The target is an AMP-binding enzyme C-terminal domain-containing protein from a marine sediment metagenome.

Target sequence, which may cover just one domain: MDRVGDTFRWKGENVSTEEVEAVINDFDQVEMSCVYGVLIPNTEGRAGMVSLVTNSQSHKDFDFSRFYLKLQGSLPEYAIPKFIRFTPELITTATLKIQKGNLKKESFNLEKIEDTLYILLPNSPGYELLTKEIYDGILNSKYNF

Starting minibinder sequence: DPEFDEFMRLAAVASSPDQLAYVRRLNFFMAQMAQIVAAGANPETDPKYQQLRRQKRRVLARLRELIRASQ

The two are predicted to dock like this:
Amino acid sequence: MDRVGDTFRWKGENVSTEEVEAVINDFDQVEMSCVYGVLIPNTEGRAGMVSLVTNSQSHKDFDFSRFYLKLQGSLPEYAIPKFIRFTPELITTATLKIQKGNLKKESFNLEKIEDTLYILLPNSPGYELLTKEIYDGILNSKYNF
Amino acid sequence: DPEFDEFMRLAAVASSPDQLAYVRRLNFFMAQMAQIVAAGANPETDPKYQQLRRQKRRVLARLRELIRASQ
Repeated sequence: MDRVGDTFRWKGENVSTEEVEAVINDFDQVEMSCVYGVLIPNTEGRAGMVSLVTNSQSHKDFDFSRFYLKLQGSLPEYAIPKFIRFTPELITTATLKIQKGNLKKESFNLEKIEDTLYILLPNSPGYELLTKEIYDGILNSKYNF
Repeated sequence: DPEFDEFMRLAAVASSPDQLAYVRRLNFFMAQMAQIVAAGANPETDPKYQQLRRQKRRVLARLRELIRASQ
């Protein structure tokens, strides 16, 4: 089997973006996904983030509990994305690959992203809205990822 | 191929930004599936091809519904 796609490292573990995408793309509400690593201040490595195109115009119709259960059943904890971005479209290159450059550059920066973001906080039972308060807390190292 | 024929019919009438976004997603899936076959993989057993086929079918159904609702 040929290894395809990029990897990132989190908590000393390698995470294959294609392996995580394969699990996510099998969820019935996900139409397309793109997994990448983002830097959290004062942490080692990169935390997983996923941009999702879903089958609904509203992220409020997304079944976060079923989604998280699917990820927990299929992925090791370190590979489960900490951030979710809901985007209306993923842009492709002329070579028919999803463009990750701008997604990686925007990271989880609420000041640059108009899309809605969700976060899996340490010891949380599930994903919750990435509010400005939580975002500021992340930047100030309030949470132990 | 009945699914390709249906795609072609739906793509011919797609006009709204949402409808055109679905057409682009379908083209992406079909292009990825074609690349896998061109690389010599067996589409009946290749896991990536099979996943793309499932994704394509879900999105095709959504495009059908979206176009129907706009008429």

All structures and binding outcomes here are computer predictions, not measurements.

Carrying R24E, the binder is predicted to bind far worse than the running best, which at this point is the starting design. R24, in the binder's second helix, forms a salt bridge with E89 in a target loop. With glutamate there, the model cannot place the binder reliably on the target. The substitution removes the bridge and sets one negative charge against another, which probably explains the size of the loss.

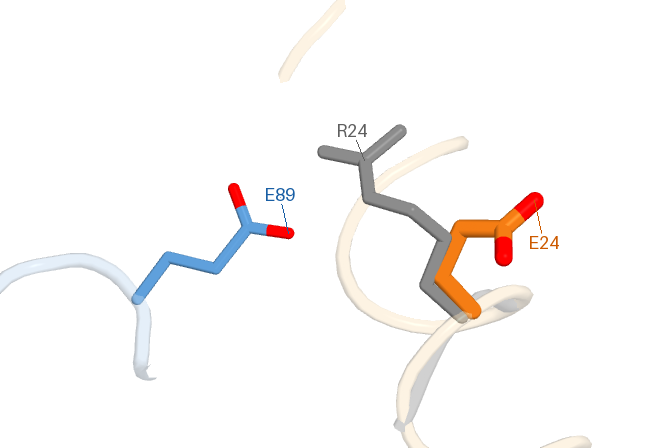
R24E is shown near target E89 with the variant laid onto the earlier design's pose, the old side chain in gray, the new one in orange and target residues in blue. The close-ups each come from a single predicted structure, whose polar contacts are dashed; the text follows the consensus of the predictions, so the two can differ.

The variant with R24H underperforms the running best in predicted binding. Histidine is shorter than arginine and mostly uncharged at neutral pH, making it a poor substitute in the salt bridge to target E89. The binder's placement is again uncertain. The loss is smaller than with glutamate, as expected if histidine gives up the attraction without adding repulsion.

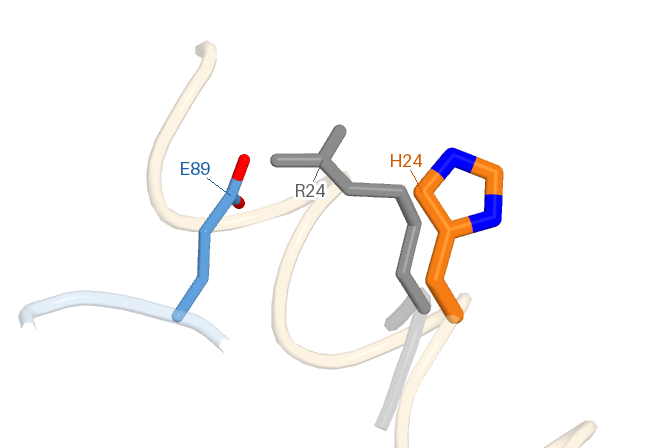
A close-up shows R24H with target E89.

The R54E change is predicted to be neutral for binding. R54, in the binder's third helix, forms a salt bridge with D26 in a target helix. The glutamate finds no lasting partner, and binder R62 also loses its contact with target N55. Since even a charge reversal is tolerated, this bridge seems to contribute little, perhaps because the side chain can turn toward solvent. The running best keeps R54.

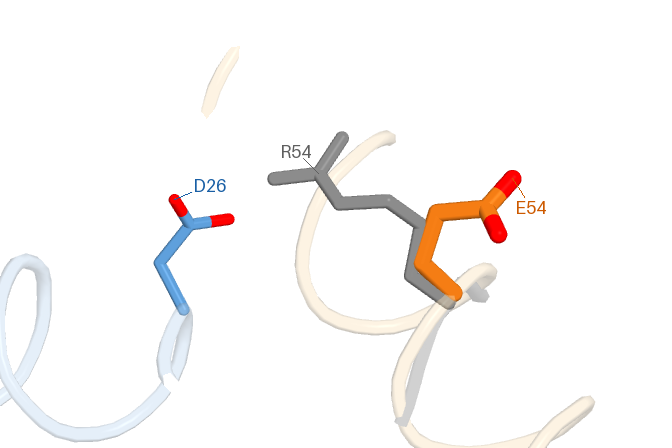
A close-up shows R54E with target D26.

With Q55M, the binder's predicted binding is essentially unchanged from the running best. Binder Q55, in the third helix, lies against target N25 and hydrogen bonds to the backbone of target E31. Methionine keeps the N25 contact but loses the hydrogen bond, while binder Q51 gains one to target D26. Either the new bond offsets the old, or filling the space beside N25 is what matters here. The substitution is not kept.

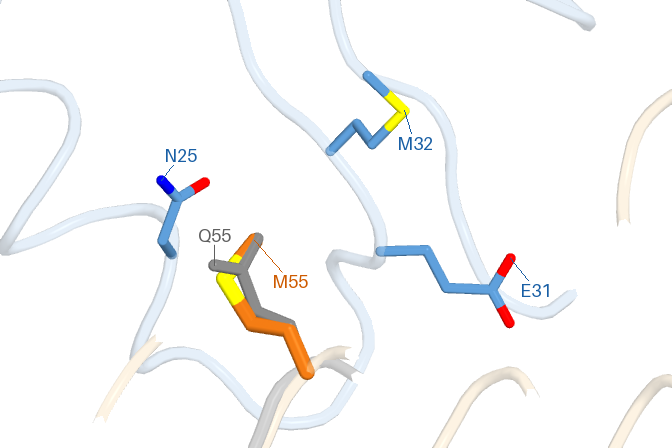
A close-up shows Q55M with target N25, E31 and M32.

The R24K variant matches the running best in modelled binding. Lysine only grazes target E89 and T92, so it does not reproduce arginine's salt bridge. However, the neighboring binder R25 now bridges to E89, and binder Y22 gains a hydrogen bond to target E31. Keeping a positive charge near E89 appears to be enough, even when the pairing shifts to another residue. With no gain, R24 stays.

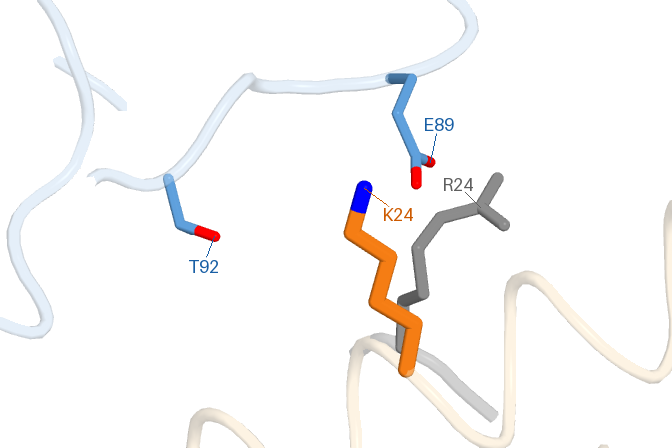
A close-up shows R24K with target E89 and T92.

The R24Y change hurts predicted binding. Tyrosine is large and can form hydrogen bonds, but it has no charge to offer target E89, and the model reaches no dependable arrangement of the complex. Of the residues tried at binder position 24, only the positively charged ones hold up, which suggests that charge matters more than bulk.

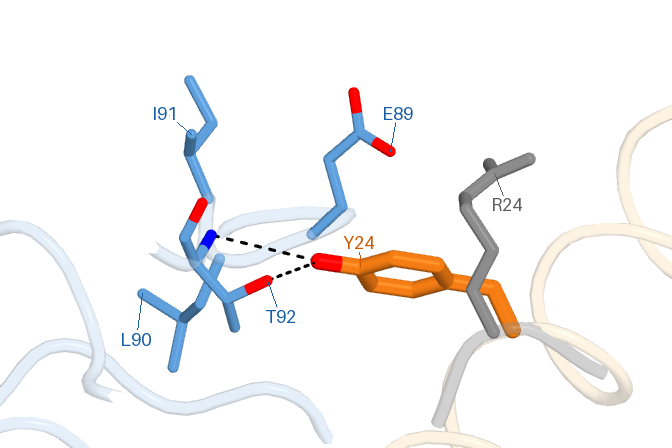
A close-up shows R24Y with target E89, L90, I91 and T92.

Carrying R25I, the binder is severely impaired in predicted binding relative to the running best. Binder R25, in the second helix, forms a salt bridge with target E31, rests against the strand residues M32 and V53, and hydrogen bonds to the backbone of target P88. Isoleucine is hydrophobic, but it is short and branched and can make neither polar interaction. The binder no longer docks convincingly, so nonpolar contact alone seems insufficient here.

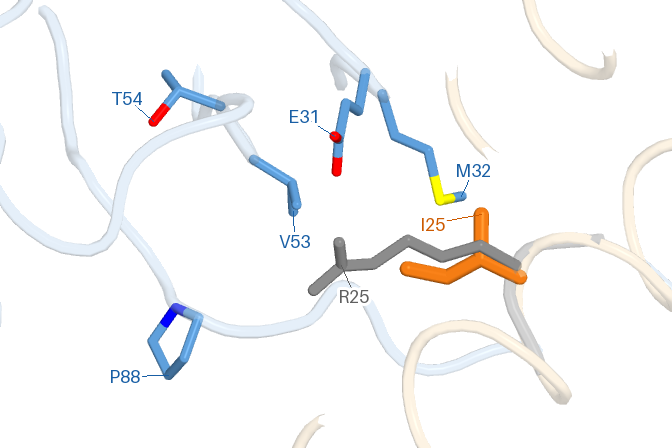
R25I is shown with target E31, M32, V53, T54 and P88, with the variant laid onto the earlier design's pose.

The variant with R58E falls far short of the running best in predicted binding. From the third helix, binder R58 donates hydrogen bonds to the backbone of target N25 and V30, where a target helix gives way to a loop. Exposed backbone carbonyls carry a partial negative charge and suit a positive donor. Glutamate cannot donate to them and would probably be repelled, and the model finds no trustworthy binding mode for it.

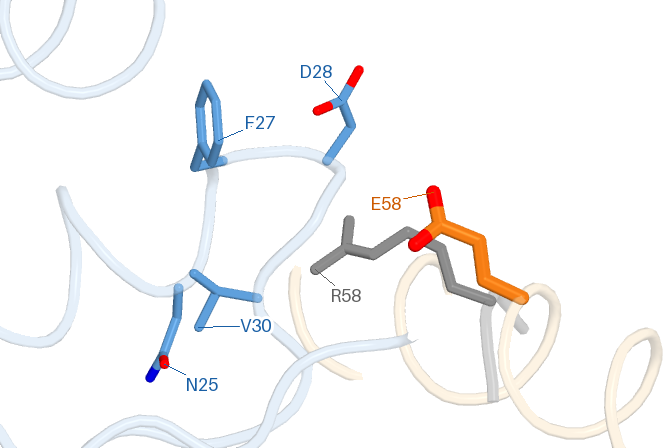
A close-up shows R58E with target N25, F27, D28 and V30.

The E44A change is neutral for predicted binding. Position 44 lies in a binder loop, and neither glutamate nor alanine makes a persistent contact with the target. Removing a charge away from the interface apparently matters little, and the substitution is not carried forward.

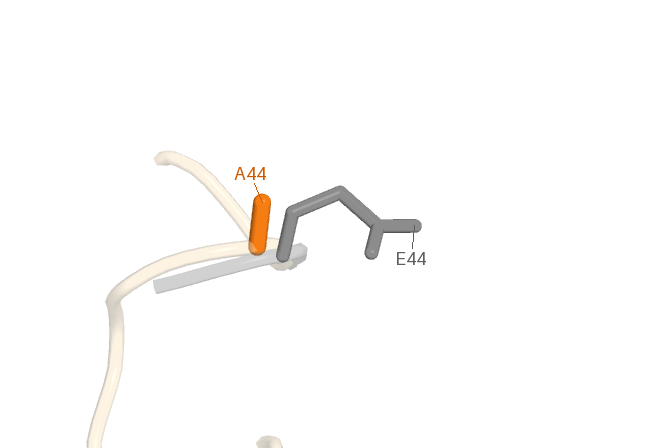
A close-up shows E44A, with no target residue near enough to be drawn.

With F28S, the binder is expected to bind less well than the running best. Binder F28, in the second helix, sits against a largely hydrophobic patch formed by target M32, T92, L96 and I98. Serine is small and polar, and with it the binder's position on the target becomes unclear. The likely cause is that the patch is left without the broad nonpolar surface that the ring provides.

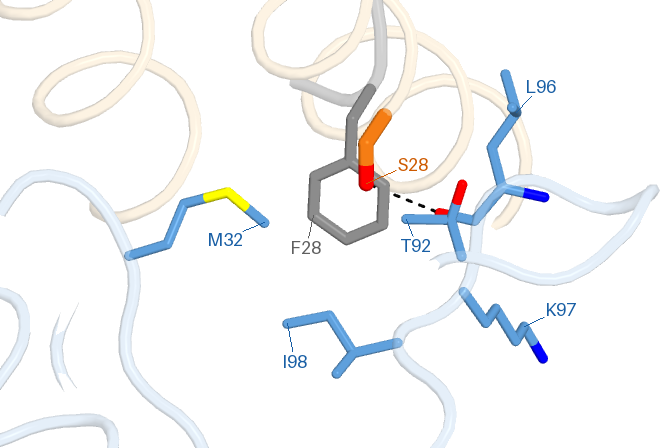
A close-up shows F28S with target M32, T92, L96, K97 and I98.

The R58K variant outperforms the running best in predicted binding. Lysine keeps arginine's hydrogen bonds to the backbone of target N25 and V30, adds the backbone of F27, and lies against D28. Its compact ammonium group may fit among these carbonyls better than arginine's wide, flat guanidinium group. Elsewhere, binder Y22 gains a hydrogen bond to target E31, while binder Q51 and R62 lose their contacts with target N25 and N55, respectively. This variant becomes the running best.

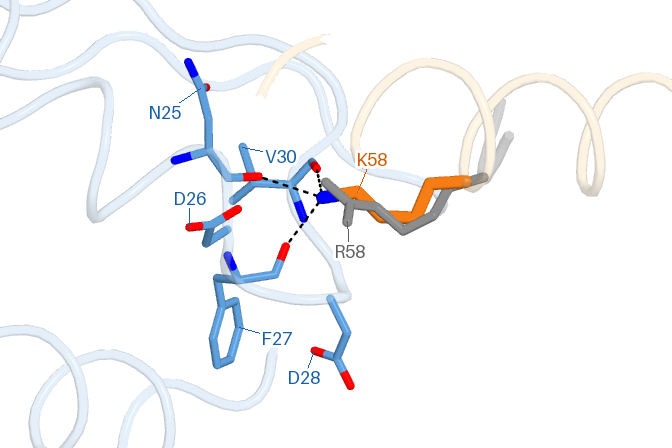
A close-up shows R58K with target N25, D26, F27, D28 and V30.

The F28H change weakens predicted binding. In the running best, binder F28 contacts target M32, T92, L96, K97 and I98. Histidine keeps M32 and I98 and hydrogen bonds to the L96 backbone, but it gives up the rest of the packing. Binder D18 gains a hydrogen bond to target Q57, whereas binder Q35 loses touch with target L96 and binder K58 with target D28. Taken with the serine result, this suggests that the patch needs a large nonpolar side chain and that added hydrogen bonds do not compensate. F28 is retained.

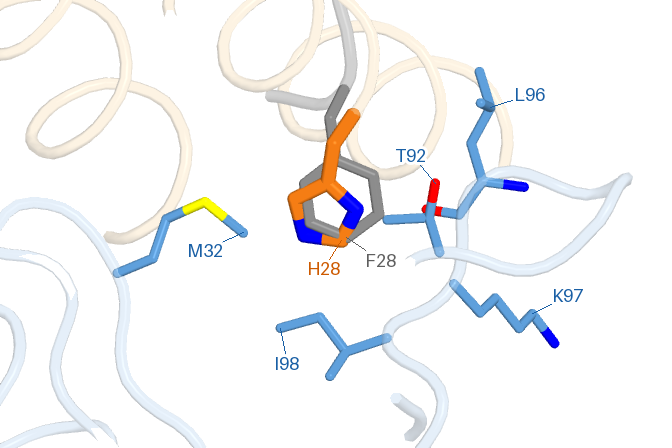
A close-up shows F28H with target M32, T92, L96, K97 and I98.

Carrying Y22F, the binder is impaired in predicted binding compared with the running best. Binder Y22, in the second helix, leans on target E31 and hydrogen bonds to it. Phenylalanine lacks the hydroxyl and only brushes E31. Binder R62 gains a salt bridge to E31 and a hydrogen bond to the target N55 backbone, and binder Q51 regains target N25, while binder K58 loses target D28. Those gains do not make up the difference, which suggests that position 22 needs a polar group for E31. The substitution is dropped.

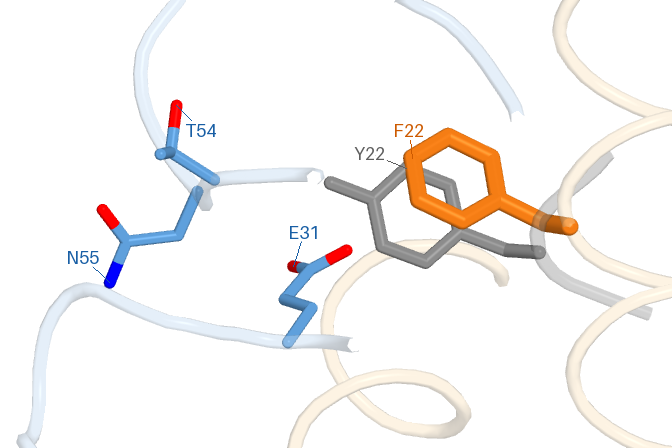
A close-up shows Y22F with target E31, T54 and N55.

The variant with R25E greatly underperforms the running best in modelled binding. Binder R25 here pairs with target E31, touches M32 and hydrogen bonds to the P88 backbone. Glutamate yields no reliable picture of the complex. It would bring a negative charge up to E31, but since uncharged isoleucine also causes a large loss, the absence of arginine's interactions may be explanation enough.

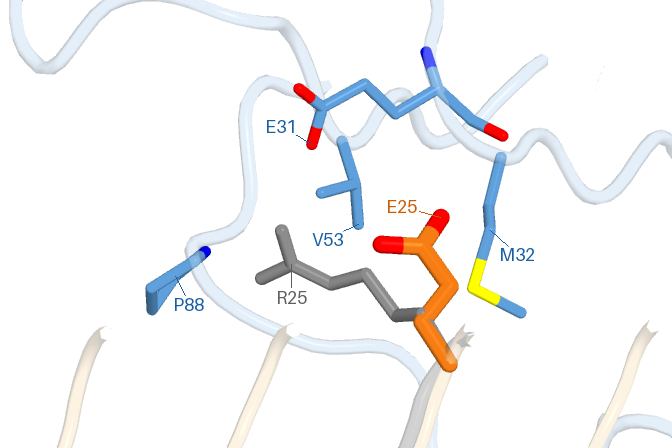
R25E is shown with target E31, M32, V53 and P88, with the variant laid onto the earlier design's pose.

The A31G change is predicted to help binding. Binder A31, in the second helix, presses against target L96, whereas glycine makes only a faint contact with it. Meanwhile, binder Q32 gains a hydrogen bond to the L96 backbone, and binder R62 gains one to the backbone of target N55. Glycine usually costs a helix some stability, but removing the methyl group may let this helix settle more favorably against the target loop. A31G joins R58K in the running best.

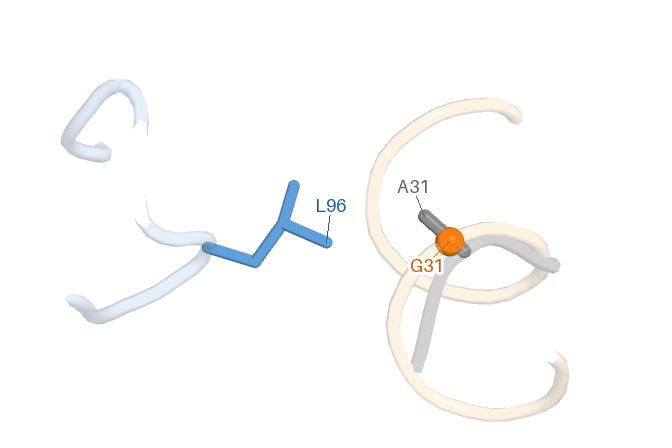
A close-up shows A31G with target L96.

With R25A, the binder's predicted binding is far below that of the running best. Alanine is too short to replace arginine's contacts with target E31, M32 and P88, and the model cannot settle on a placement. Because alanine suits a helix and adds neither bulk nor charge, the result points to the lost arginine itself. That reading also fits the large losses with isoleucine and glutamate.

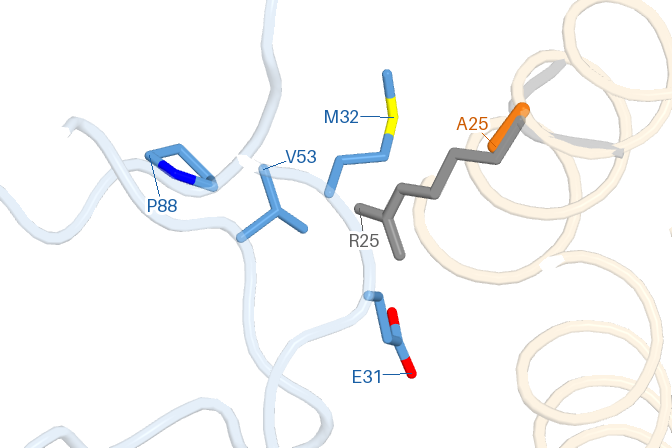
R25A is shown with target E31, M32, V53 and P88, with the variant laid onto the earlier design's pose.

The Y22K variant outperforms the running best in predicted binding by a wide margin. Lysine replaces tyrosine's hydrogen bond and packing against target E31 with a salt bridge, and binder D18 comes into contact with target Q57. Phenylalanine, tyrosine and lysine thus form a rising series, from no polar partner for E31 to a neutral donor to a positive charge. Charge complementarity seems to count for more here than an aromatic ring. Y22K is carried forward alongside R58K and A31G.

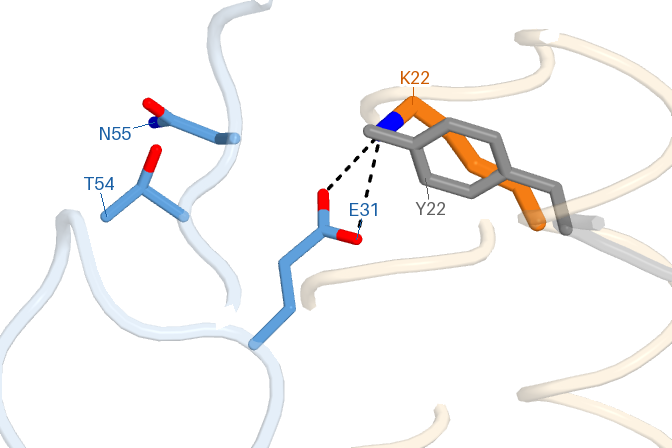
A close-up shows Y22K with target E31, T54 and N55.

The Q19M change is neutral for modelled binding. Binder position 19 belongs to the second helix, but neither glutamine nor methionine engages the target consistently. The added hydrophobic surface seems to have nothing to rest against, and the running best keeps Q19.

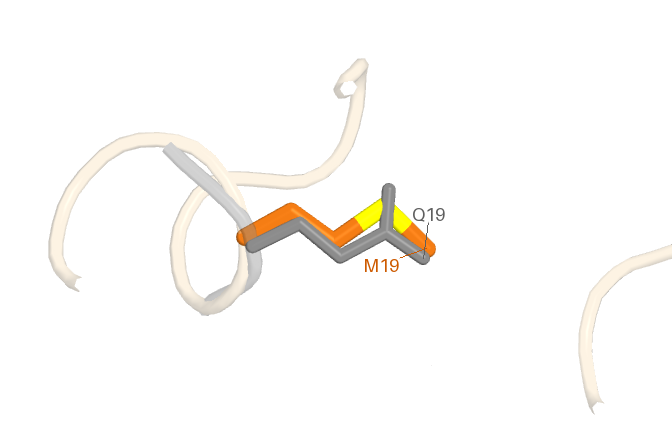
A close-up shows Q19M, with no target residue near enough to be drawn.

Carrying K58Q, the binder is weaker in predicted binding than the running best. Binder K58 hydrogen bonds to the backbone of target N25, F27 and V30 and touches D28, whereas glutamine bonds only to the D28 backbone. Binder D18 loses target Q57, binder R25 loses target V53, and binder R62 trades its hydrogen bond to the target N55 backbone for simple contact with that residue. A neutral donor appears to serve this site less well than a positive one, in keeping with the large loss for glutamate. K58 stays.

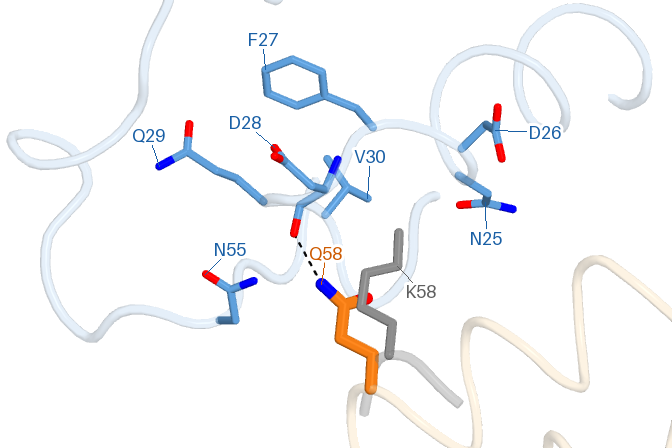
A close-up shows K58Q with target N25, D26, F27, D28, Q29, V30 and N55.

The best design overall carries Y22K, A31G and R58K. It is predicted to bind far better than the starting design, and its interface is modelled with confidence.

Final sequence: DPEFDEFMRLAAVASSPDQLAKVRRLNFFMGQMAQIVAAGANPETDPKYQQLRRQKRKVLARLRELIRASQ

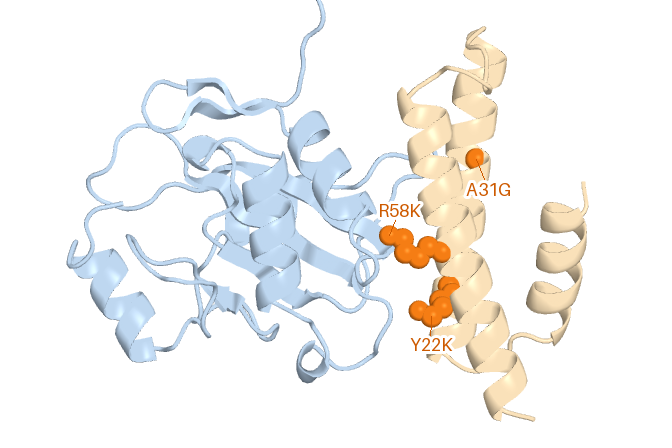
The whole final complex is shown with the target in pale blue, the binder in pale orange and the side chains that differ from the start as orange spheres.

Against this target, the predictions favor well-placed positive charges around a hydrophobic anchor. On the binder's second helix, K22 and R25 both pair with target E31, and R25 also reaches target V53 and the P88 backbone. No tested replacement for R25 is tolerated. Binder position 24 needs arginine or lysine near target E89. Binder F28 supplies the large nonpolar ring for target M32, T92, L96, K97 and I98, and nearby glycine is preferred to alanine at binder position 31, beside target L96. On the third helix, lysine at position 58 is the best tested partner for the backbone of target N25, F27 and V30.

The predictions argue most strongly against acidic residues at binder positions 24, 25 and 58. They also disfavor uncharged replacements at those positions, a small or polar side chain at 28, and a purely nonpolar ring at 22. The substitutions tried at binder positions 19, 44, 54 and 55 make little predicted difference, so these look like the places with the most freedom, even though R54 and Q55 contact the target.